Binder design against Vps25

A phenylalanine on a short strand marks this site on fungal vacuolar protein-sorting-associated protein 25 (Vps25), a subunit of the ESCRT-II complex. Around it lie loops and a helix carrying a tyrosine and a glutamate. All structures and outcomes here are computed, and none has been measured.

Target sequence: MTLPFPFPREHNWPPFFTPQPNTTTRQDQLRKWSDLIQSWCRHHRQYRLSLIEAVESPLFHNATLRKRLDIREARAVVDWMTKSEEEGGGGRRAEWIPDAGGGSSSGVMGSAQGQGPRTVAWIWWKRPEEWADLLVEWVEGTGQRGSVLTVYELIQGEGTMSQEFHGMDTDVMLRSLSVLVKRGKAQIFGGEGQEGVKFF

Starting minibinder: MSRREKRREVRRIRREFRRLKREFERELRRSRRLSEEEKRELQRIADRAERQFARKSRLPIGEVNLEEVRNYAIKIKNLIEEILQ

The two are predicted to dock like this:
């Protein structure tokens, strides 16, 4: 049983669902949608957001107000989330997943940058770099430097039950560990589905 | 999966675990790359995994978690890879 999601005040305000034409007002609106999407996904432990499903959910459809975002409007919010603040976006709080959910429209050359039909995205309420920081904190706090751990132990092990990464999507864990490998703080070994990690 | 199939799978995993643990100990003894302190630490990790494997695989069959039991064998396999680097 999950607790009910505490929607923010703006989700009960009808104009929140109407894309604003003023640039400054639109940026504020997009920031609020981004925060809401991140909180929603964090609350439900949902690392992937399918727009086709999400537009039918309470996230994008307030049935009491009879207001909703359609898929194009939801996509515009997620597009904004994928961009850095320097690009005028939401700080890379989302990332489109190429060809996920069977939504690929046969973009022969057009999908080279992982931008296929843009229907399923990672939602980063913590980016892989931030997950990596949390993993380092856990390693240092528990004295696990130099130990050989499995990816299973990190995600499902008794020693990580109190950590936000417990129960994490395996692909997200591997991406987070890869950040640590690039930083020289971890080494990954073993085959697919049998990965181990050593922290330094 | 039936209880009968689950018991058969646990037995298969136990045989694999024992094989891997013997390989681990052989490779640990042969290693010239690792210090004696590093060897003792790897031995402690492997022995802990063995105790947990025994405890978890001896539960009543309906309580056994196959993924967890397999994880202990995977851990020994990863330790062997650490030695052979």
């Amino acid at each position: 049983m999950t607790l009910p999601f505490p929607f923010p005040r703006e989700h009960n305000w009808p104009p929140f669902f109407t894309p604003q034409p003023n640039t400054t007002t639109r940026q504020d609106q997009l920031r609020k949608w981004s925060d809401l999407i991140q909180s929603w996904c964090r609350h439900h432990r949902q690392y992937r957001l399918s727009l086709i499903e999400a537009v039918e959910s309470p996230l994008f459809h307030n049935a009491t107000l009879r207001k909703r975002l359609d898929i194009r409007e939801a996509r515009a919010v997620v597009d904004w989330m994928t961009k850095s603040e320097e690009e005028g976006g939401g700080g890379r709080r989302a990332e489109w997943i190429p060809d996920a959910g069977g939504g690929s429209s046969s973009g022969v050359m057009g999908s080279a940058q992982g931008q296929g039909p843009r229907t399923v995205a990672w939602i980063w309420w913590k980016r892989p770099e931030e997950w990596a920081d949390l993993l380092v904190e856990w390693v240092e706090g528990t004295g696990q430097r130099g130990s050989v751990l499995t990816v299973y132990e990190l995600i499902q092990g008794e020693g990580t039950m109190s950590q936000e990464f417990h129960g994490m999507d395996t692909d997200v864990m591997l991406r987070s560990l890869s950040v640590l490998v690039k930083r020289g703080k971890a080494q990954i070994f073993g085959g697919e589905g049998q990965e181990g990690v050593k922290f330094f | 999966m039936s209880r009968r199939e689950k018991r058969r799978e646990v037995r298969r995993i136990r045989r694999e675990f024992r094989r891997l643990k013997r390989e681990f100990e052989r490779e640990l003894r042969r290693s010239r790359r690792l210090s004696e302190e590093e060897k003792r630490e790897l031995q402690r990790i492997a022995d802990r995994a063995e105790r947990q494997f025994a405890r978890k695989s001896r539960l009543p069959i309906g309580e056994v978690n196959l993924e967890e039991v397999r994880n202990y064998a995977i851990k020994i396999k990863n330790l062997i890879e650490e030695i052979l680097q």

The binder has 85 residues, so any higher number belongs to the target. Helix 3 of the binder makes most of the starting contacts, including one with that phenylalanine, Phe189. Each round swaps residues in the baseline, the best design so far.

Round 1. I45E changes a helix 2 isoleucine that only grazes the target's Ser147. The swap is predicted to hurt binding. The variant has no reliable placement on the target, so contacts cannot explain the loss.

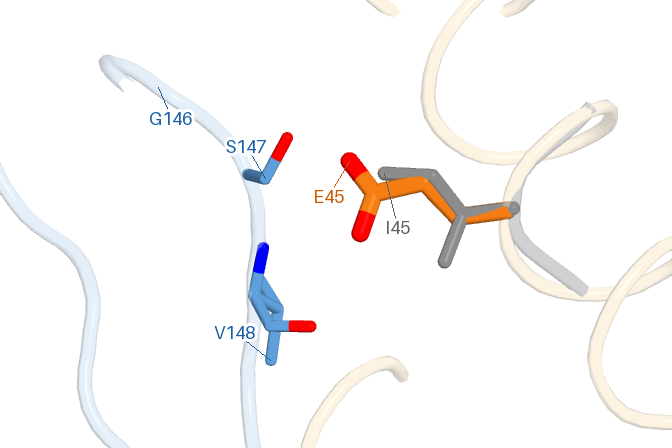
I45E overlaid on the earlier design's pose near Gly146, Ser147 and Val148, with the old side chain gray, the new one orange and target residues blue. Throughout, dashed lines are the polar contacts of just the one model drawn; the description keeps to bonds found in a majority of the models.

Round 2. I45W puts a large aromatic ring in place of the same isoleucine beside Ser147. The computed verdict is essentially unchanged binding, and the baseline stays. Trp45 rests against Ser147, but covering a small polar residue probably earns little.

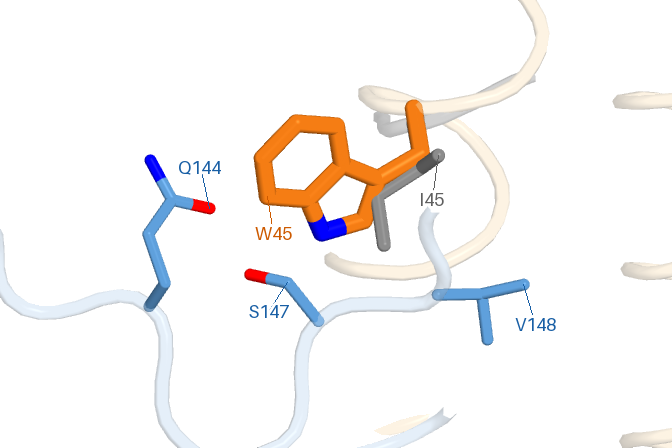
I45W with the target's Gln144, Ser147 and Val148.

Round 3. E82K reverses the charge of a helix 3 glutamate that lies against Val148 and Lys198 and forms a salt bridge with the latter. Relative to the baseline, it is expected to bind worse. No dependable pose emerges, though repulsion between the lysines is a plausible cause.

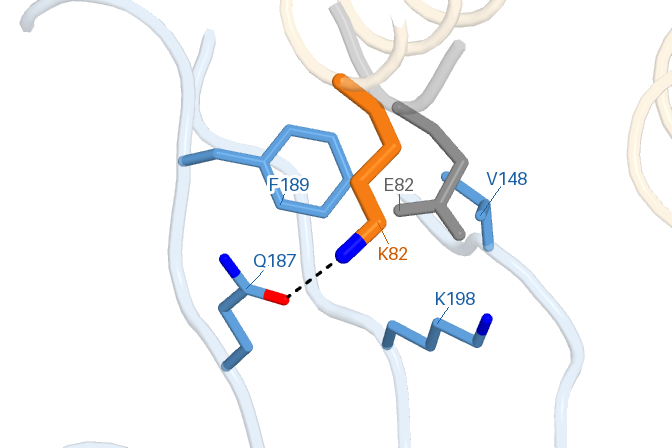
E82K with the target's Val148, Phe189 and Lys198.

Round 4. N71H/K75V/N78L alters the middle of helix 3. Asn71 hydrogen-bonds to Thr150 and touches Tyr152, Lys75 bonds to the Val148 backbone and pairs with Glu153, and Asn78 lies on Phe189. Predicted binding moves downward. The pose is uncertain, and no single swap can be blamed.

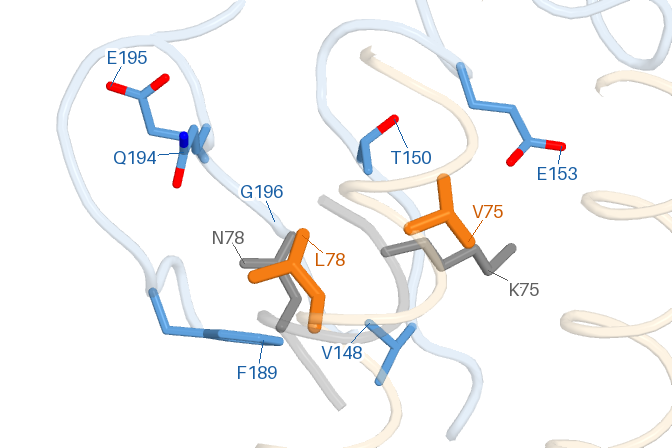
N78L and K75V with target residues including Val148, Glu153 and Phe189.

Round 5. I74T replaces a helix 3 isoleucine that leans on Gln194 in a target loop. The swap hurts modelled binding. There is no trustworthy pose to inspect, but the smaller, more polar threonine may fill the space poorly.

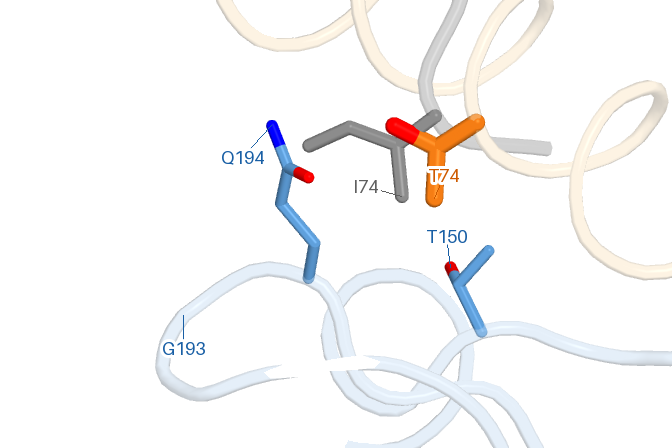
I74T with the target's Thr150, Gly193 and Gln194.

Round 6. I74L keeps the size and hydrophobicity of the side chain against Gln194 while moving its branch point. The predicted verdict is reduced binding, again without a settled pose. Together with the threonine result, this suggests that isoleucine's particular shape matters.

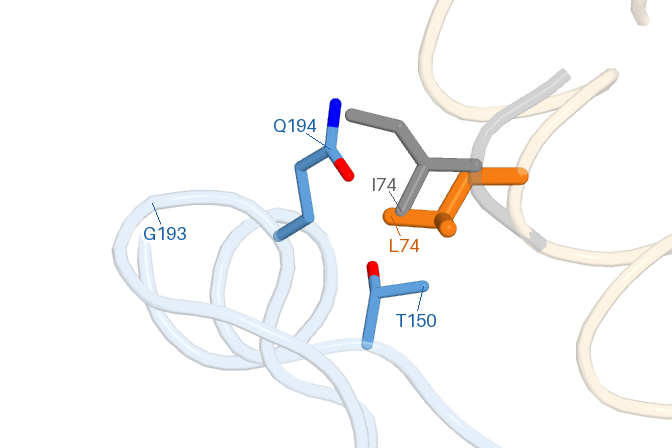
I74L with the target's Thr150, Gly193 and Gln194.

Round 7. N78L, now on its own, replaces the asparagine lying on Phe189. It is expected to bind far better and becomes the baseline. Leu78 keeps the Phe189 contact, and the binder's Arg55 gains a salt bridge to Glu158. A hydrocarbon side chain likely suits the ring better than an amide, which is costly to strip of water. The loss in round 4 therefore seems to need N71H, K75V or both.

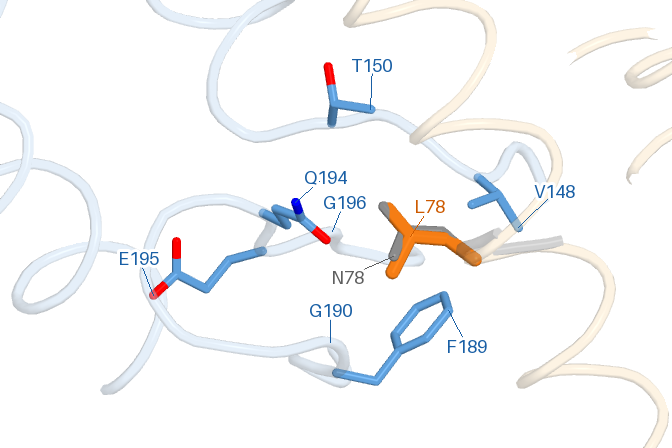
N78L with target residues including Val148, Phe189 and Gly196.

Round 8. I45E returns on the Leu78 baseline, where Ile45 now sits against Ser147. Computed binding moves upward, and the swap is kept. Glu45 holds that contact and adds a hydrogen bond to the Val148 backbone. Leu78 also reaches Gly196, while Lys75 packs less against Glu153. Since this swap lost in round 1, its new bond may pay off only once Leu78 anchors the binder.

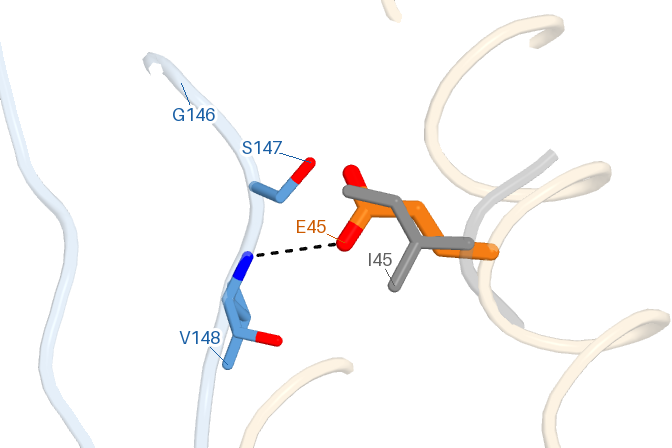
I45E with the target's Gly146, Ser147 and Val148.

Round 9. K75P/L79Y/E82I changes one face of helix 3. Lys75 engages the Val148 backbone, Thr150 and Glu153, Leu79 rests on Val148, and Glu82 pairs with Lys198. The set is predicted to hurt binding badly. Pro75 retains only Thr150, Tyr79 lies on Val148 and bonds to its backbone, and Ile82 meets Phe189. Despite fresh packing elsewhere, the salt bridges to Glu153 and Lys198 vanish, as do the hydrogen bonds from the binder's Glu45 and Asn71. Proline may also distort the helix, though the effects cannot be separated.

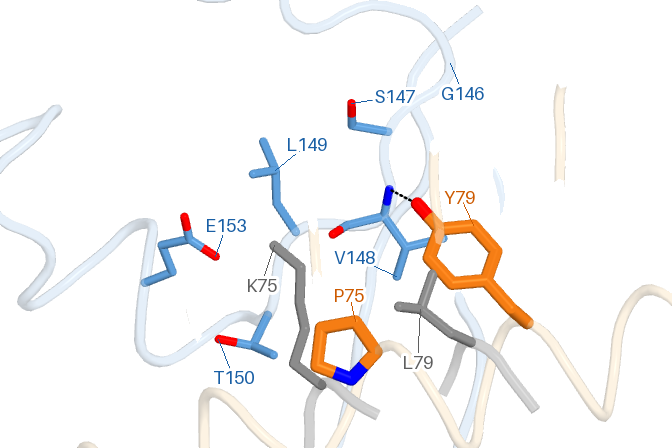
K75P and L79Y with target residues including Val148, Thr150 and Glu153.

Round 10. K75S shortens the lysine that spans the Val148 backbone, Thr150 and Glu153. The modelled verdict is reduced binding. Ser75 merely brushes Thr150 and Glu153, and a regained bond from the binder's Gln85 to Gln187 does not compensate. The position appears to need lysine's reach and charge, which valine and proline also lack.

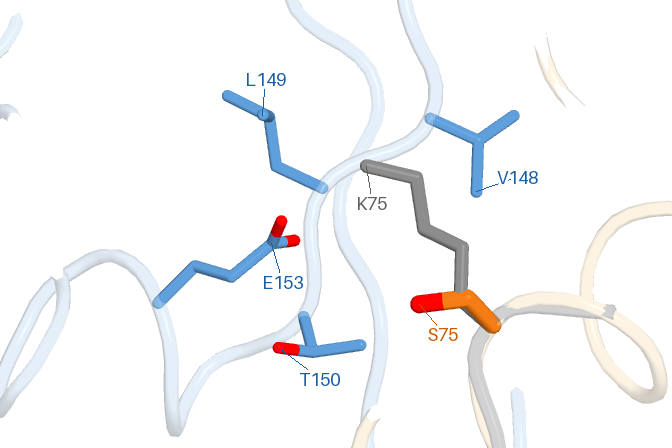
K75S with the target's Val148, Thr150 and Glu153.

Round 11. E67K/E68R/N71P changes helix 3 residues that all touch Tyr152. Glu68 also sits near the like-charged Glu158, and Asn71 bonds to Thr150. The variant is expected to bind far worse than the baseline. Lys67 and Arg68 scarcely reach Tyr152, while Pro71 keeps the ring but loses Thr150. The binder's Lys77 lets go of Gln194, and Leu78 of Gly196. A helix disturbed by proline could explain such distant losses, but the charge reversals may contribute.

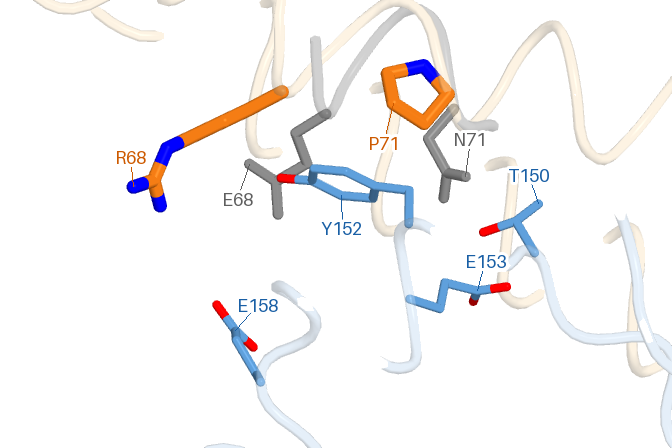
N71P and E68R with the target's Thr150, Tyr152, Glu153 and Glu158.

Round 12. E67A trims a glutamate resting on Tyr152. Predicted binding moves in neither direction, and Glu67 stays. Alanine still touches the ring, so the carboxylate seems dispensable.

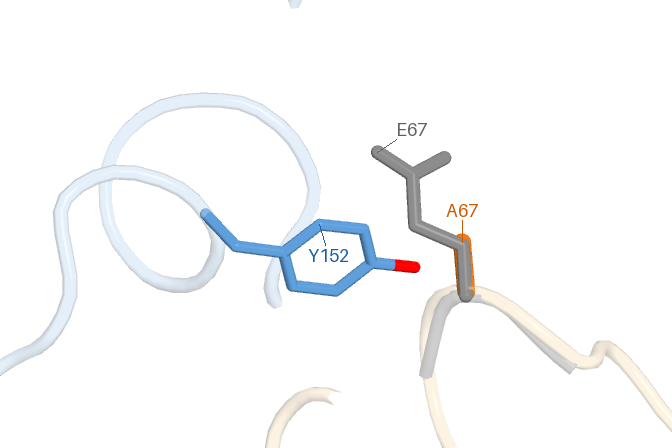
E67A with the target's Tyr152.

Round 13. Q85T changes the binder's last residue, which only skims Gln187 in this baseline. The swap neither helps nor hurts computed binding and is dropped. Thr85 makes no lasting contact, suggesting that the tail contributes little.

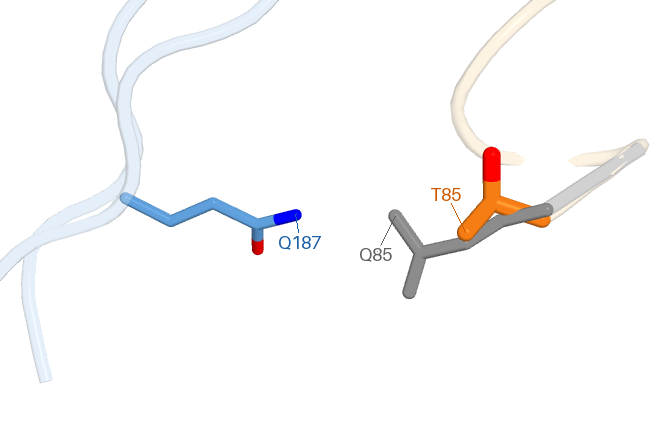
Q85T with the target's Gln187.

Round 14. E82Q neutralizes the glutamate paired with Lys198. The predicted verdict is improved binding, making this the baseline. Gln82 hydrogen-bonds to Lys198 and settles against Val148 and Phe189, and the binder's Lys75 also comes to rest on Val148. A neutral amide probably tolerates these hydrophobic neighbors better than a charge does, while still accepting a bond from Lys198, which lysine and isoleucine side chains cannot.

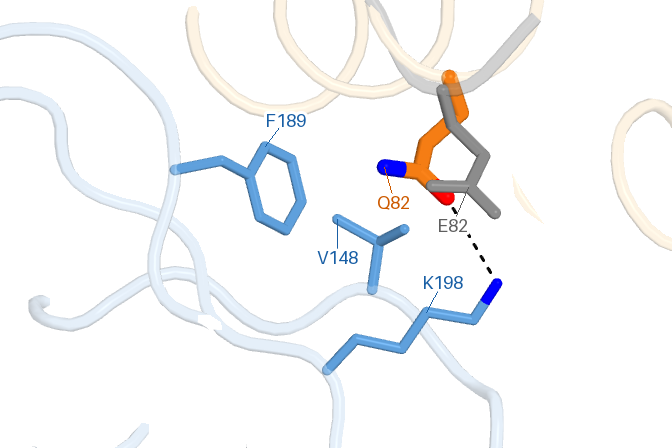
E82Q with the target's Val148, Phe189 and Lys198.

Round 15. E67A is repeated on the Gln82 baseline, where Glu67 still lies on Tyr152. It is expected to bind about the same and is not kept. Ala67 again preserves the contact, which presumably needs only the base of the side chain.

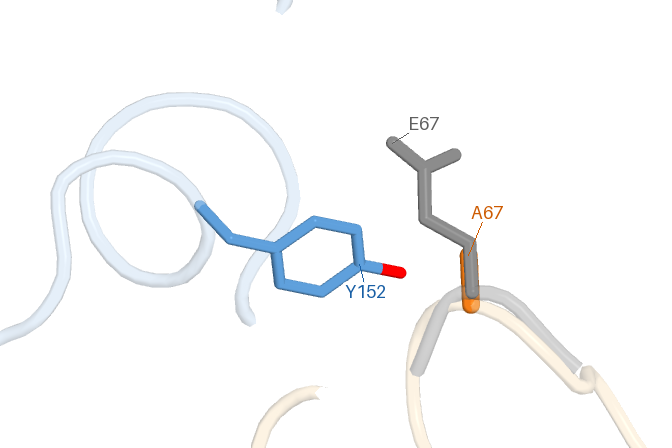
E67A with the target's Tyr152.

Round 16. E41H/E45Q/E68D spans helices 2 and 3. Glu41 grazes Ser147, Glu45 touches Ser147 and bonds to the Val148 backbone, and Glu68 lies on Tyr152 near Glu158. Modelled binding moves upward, and the set is kept. His41 bonds to the Gly146 backbone, Gln45 preserves the glutamate's contacts, and Asp68 hydrogen-bonds to Tyr152 through side chain and backbone. The added bonds and less like-charge crowding near Glu158 may both help, but no swap can be credited alone.

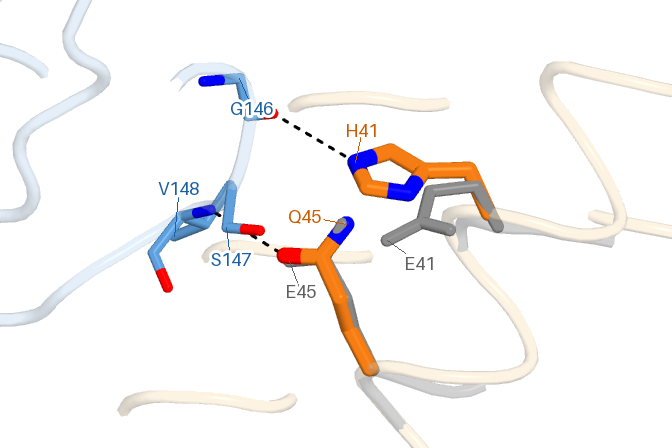
E45Q and E41H with the target's Gly146, Ser147 and Val148.

The best design overall carries E41H/I45Q/E68D/N78L/E82Q. It has a confidently modelled interface and is predicted to bind far better than the start.

Final sequence: MSRREKRREVRRIRREFRRLKREFERELRRSRRLSEEEKRHLQRQADRAERQFARKSRLPIGEVNLEDVRNYAIKIKLLIEQILQ

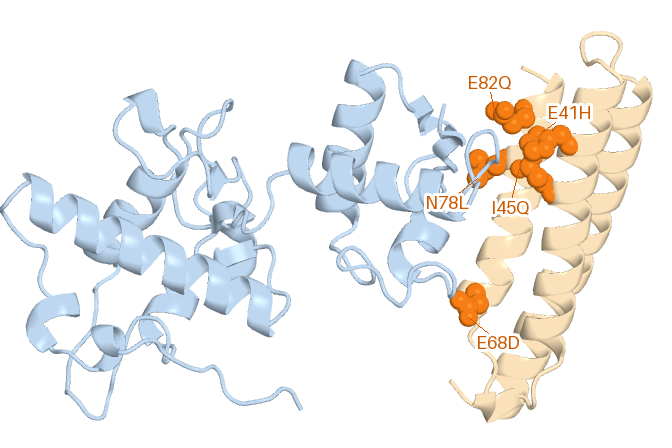
The final complex, with the target pale blue, the binder pale orange and side chains that differ from the start as orange spheres.

The predictions favor a hydrophobic center ringed by polar contacts. On the binder, Leu78 against the target's Phe189, Val148 and Gly196 gives the largest gain, with Leu79 alongside on Val148. Position 74 prefers isoleucine against Gln194, position 75 a long cation reaching Glu153, and position 82 a neutral hydrogen-bond acceptor for Lys198.

At the rim, the favored design bonds to the backbone of the Gly146 to Val148 loop through His41 and Gln45, although a polar residue at 45 helps only with Leu78 present. Asn71 and Asp68 hold the target's Thr150 and Tyr152, while Arg55 and Lys56 pair with Glu158. Positions 67 and 85 tolerate smaller side chains. The predictions argue against a positive charge facing Lys198, shortening Lys75, reshaping Ile74 and, from combined swaps only, proline within helix 3.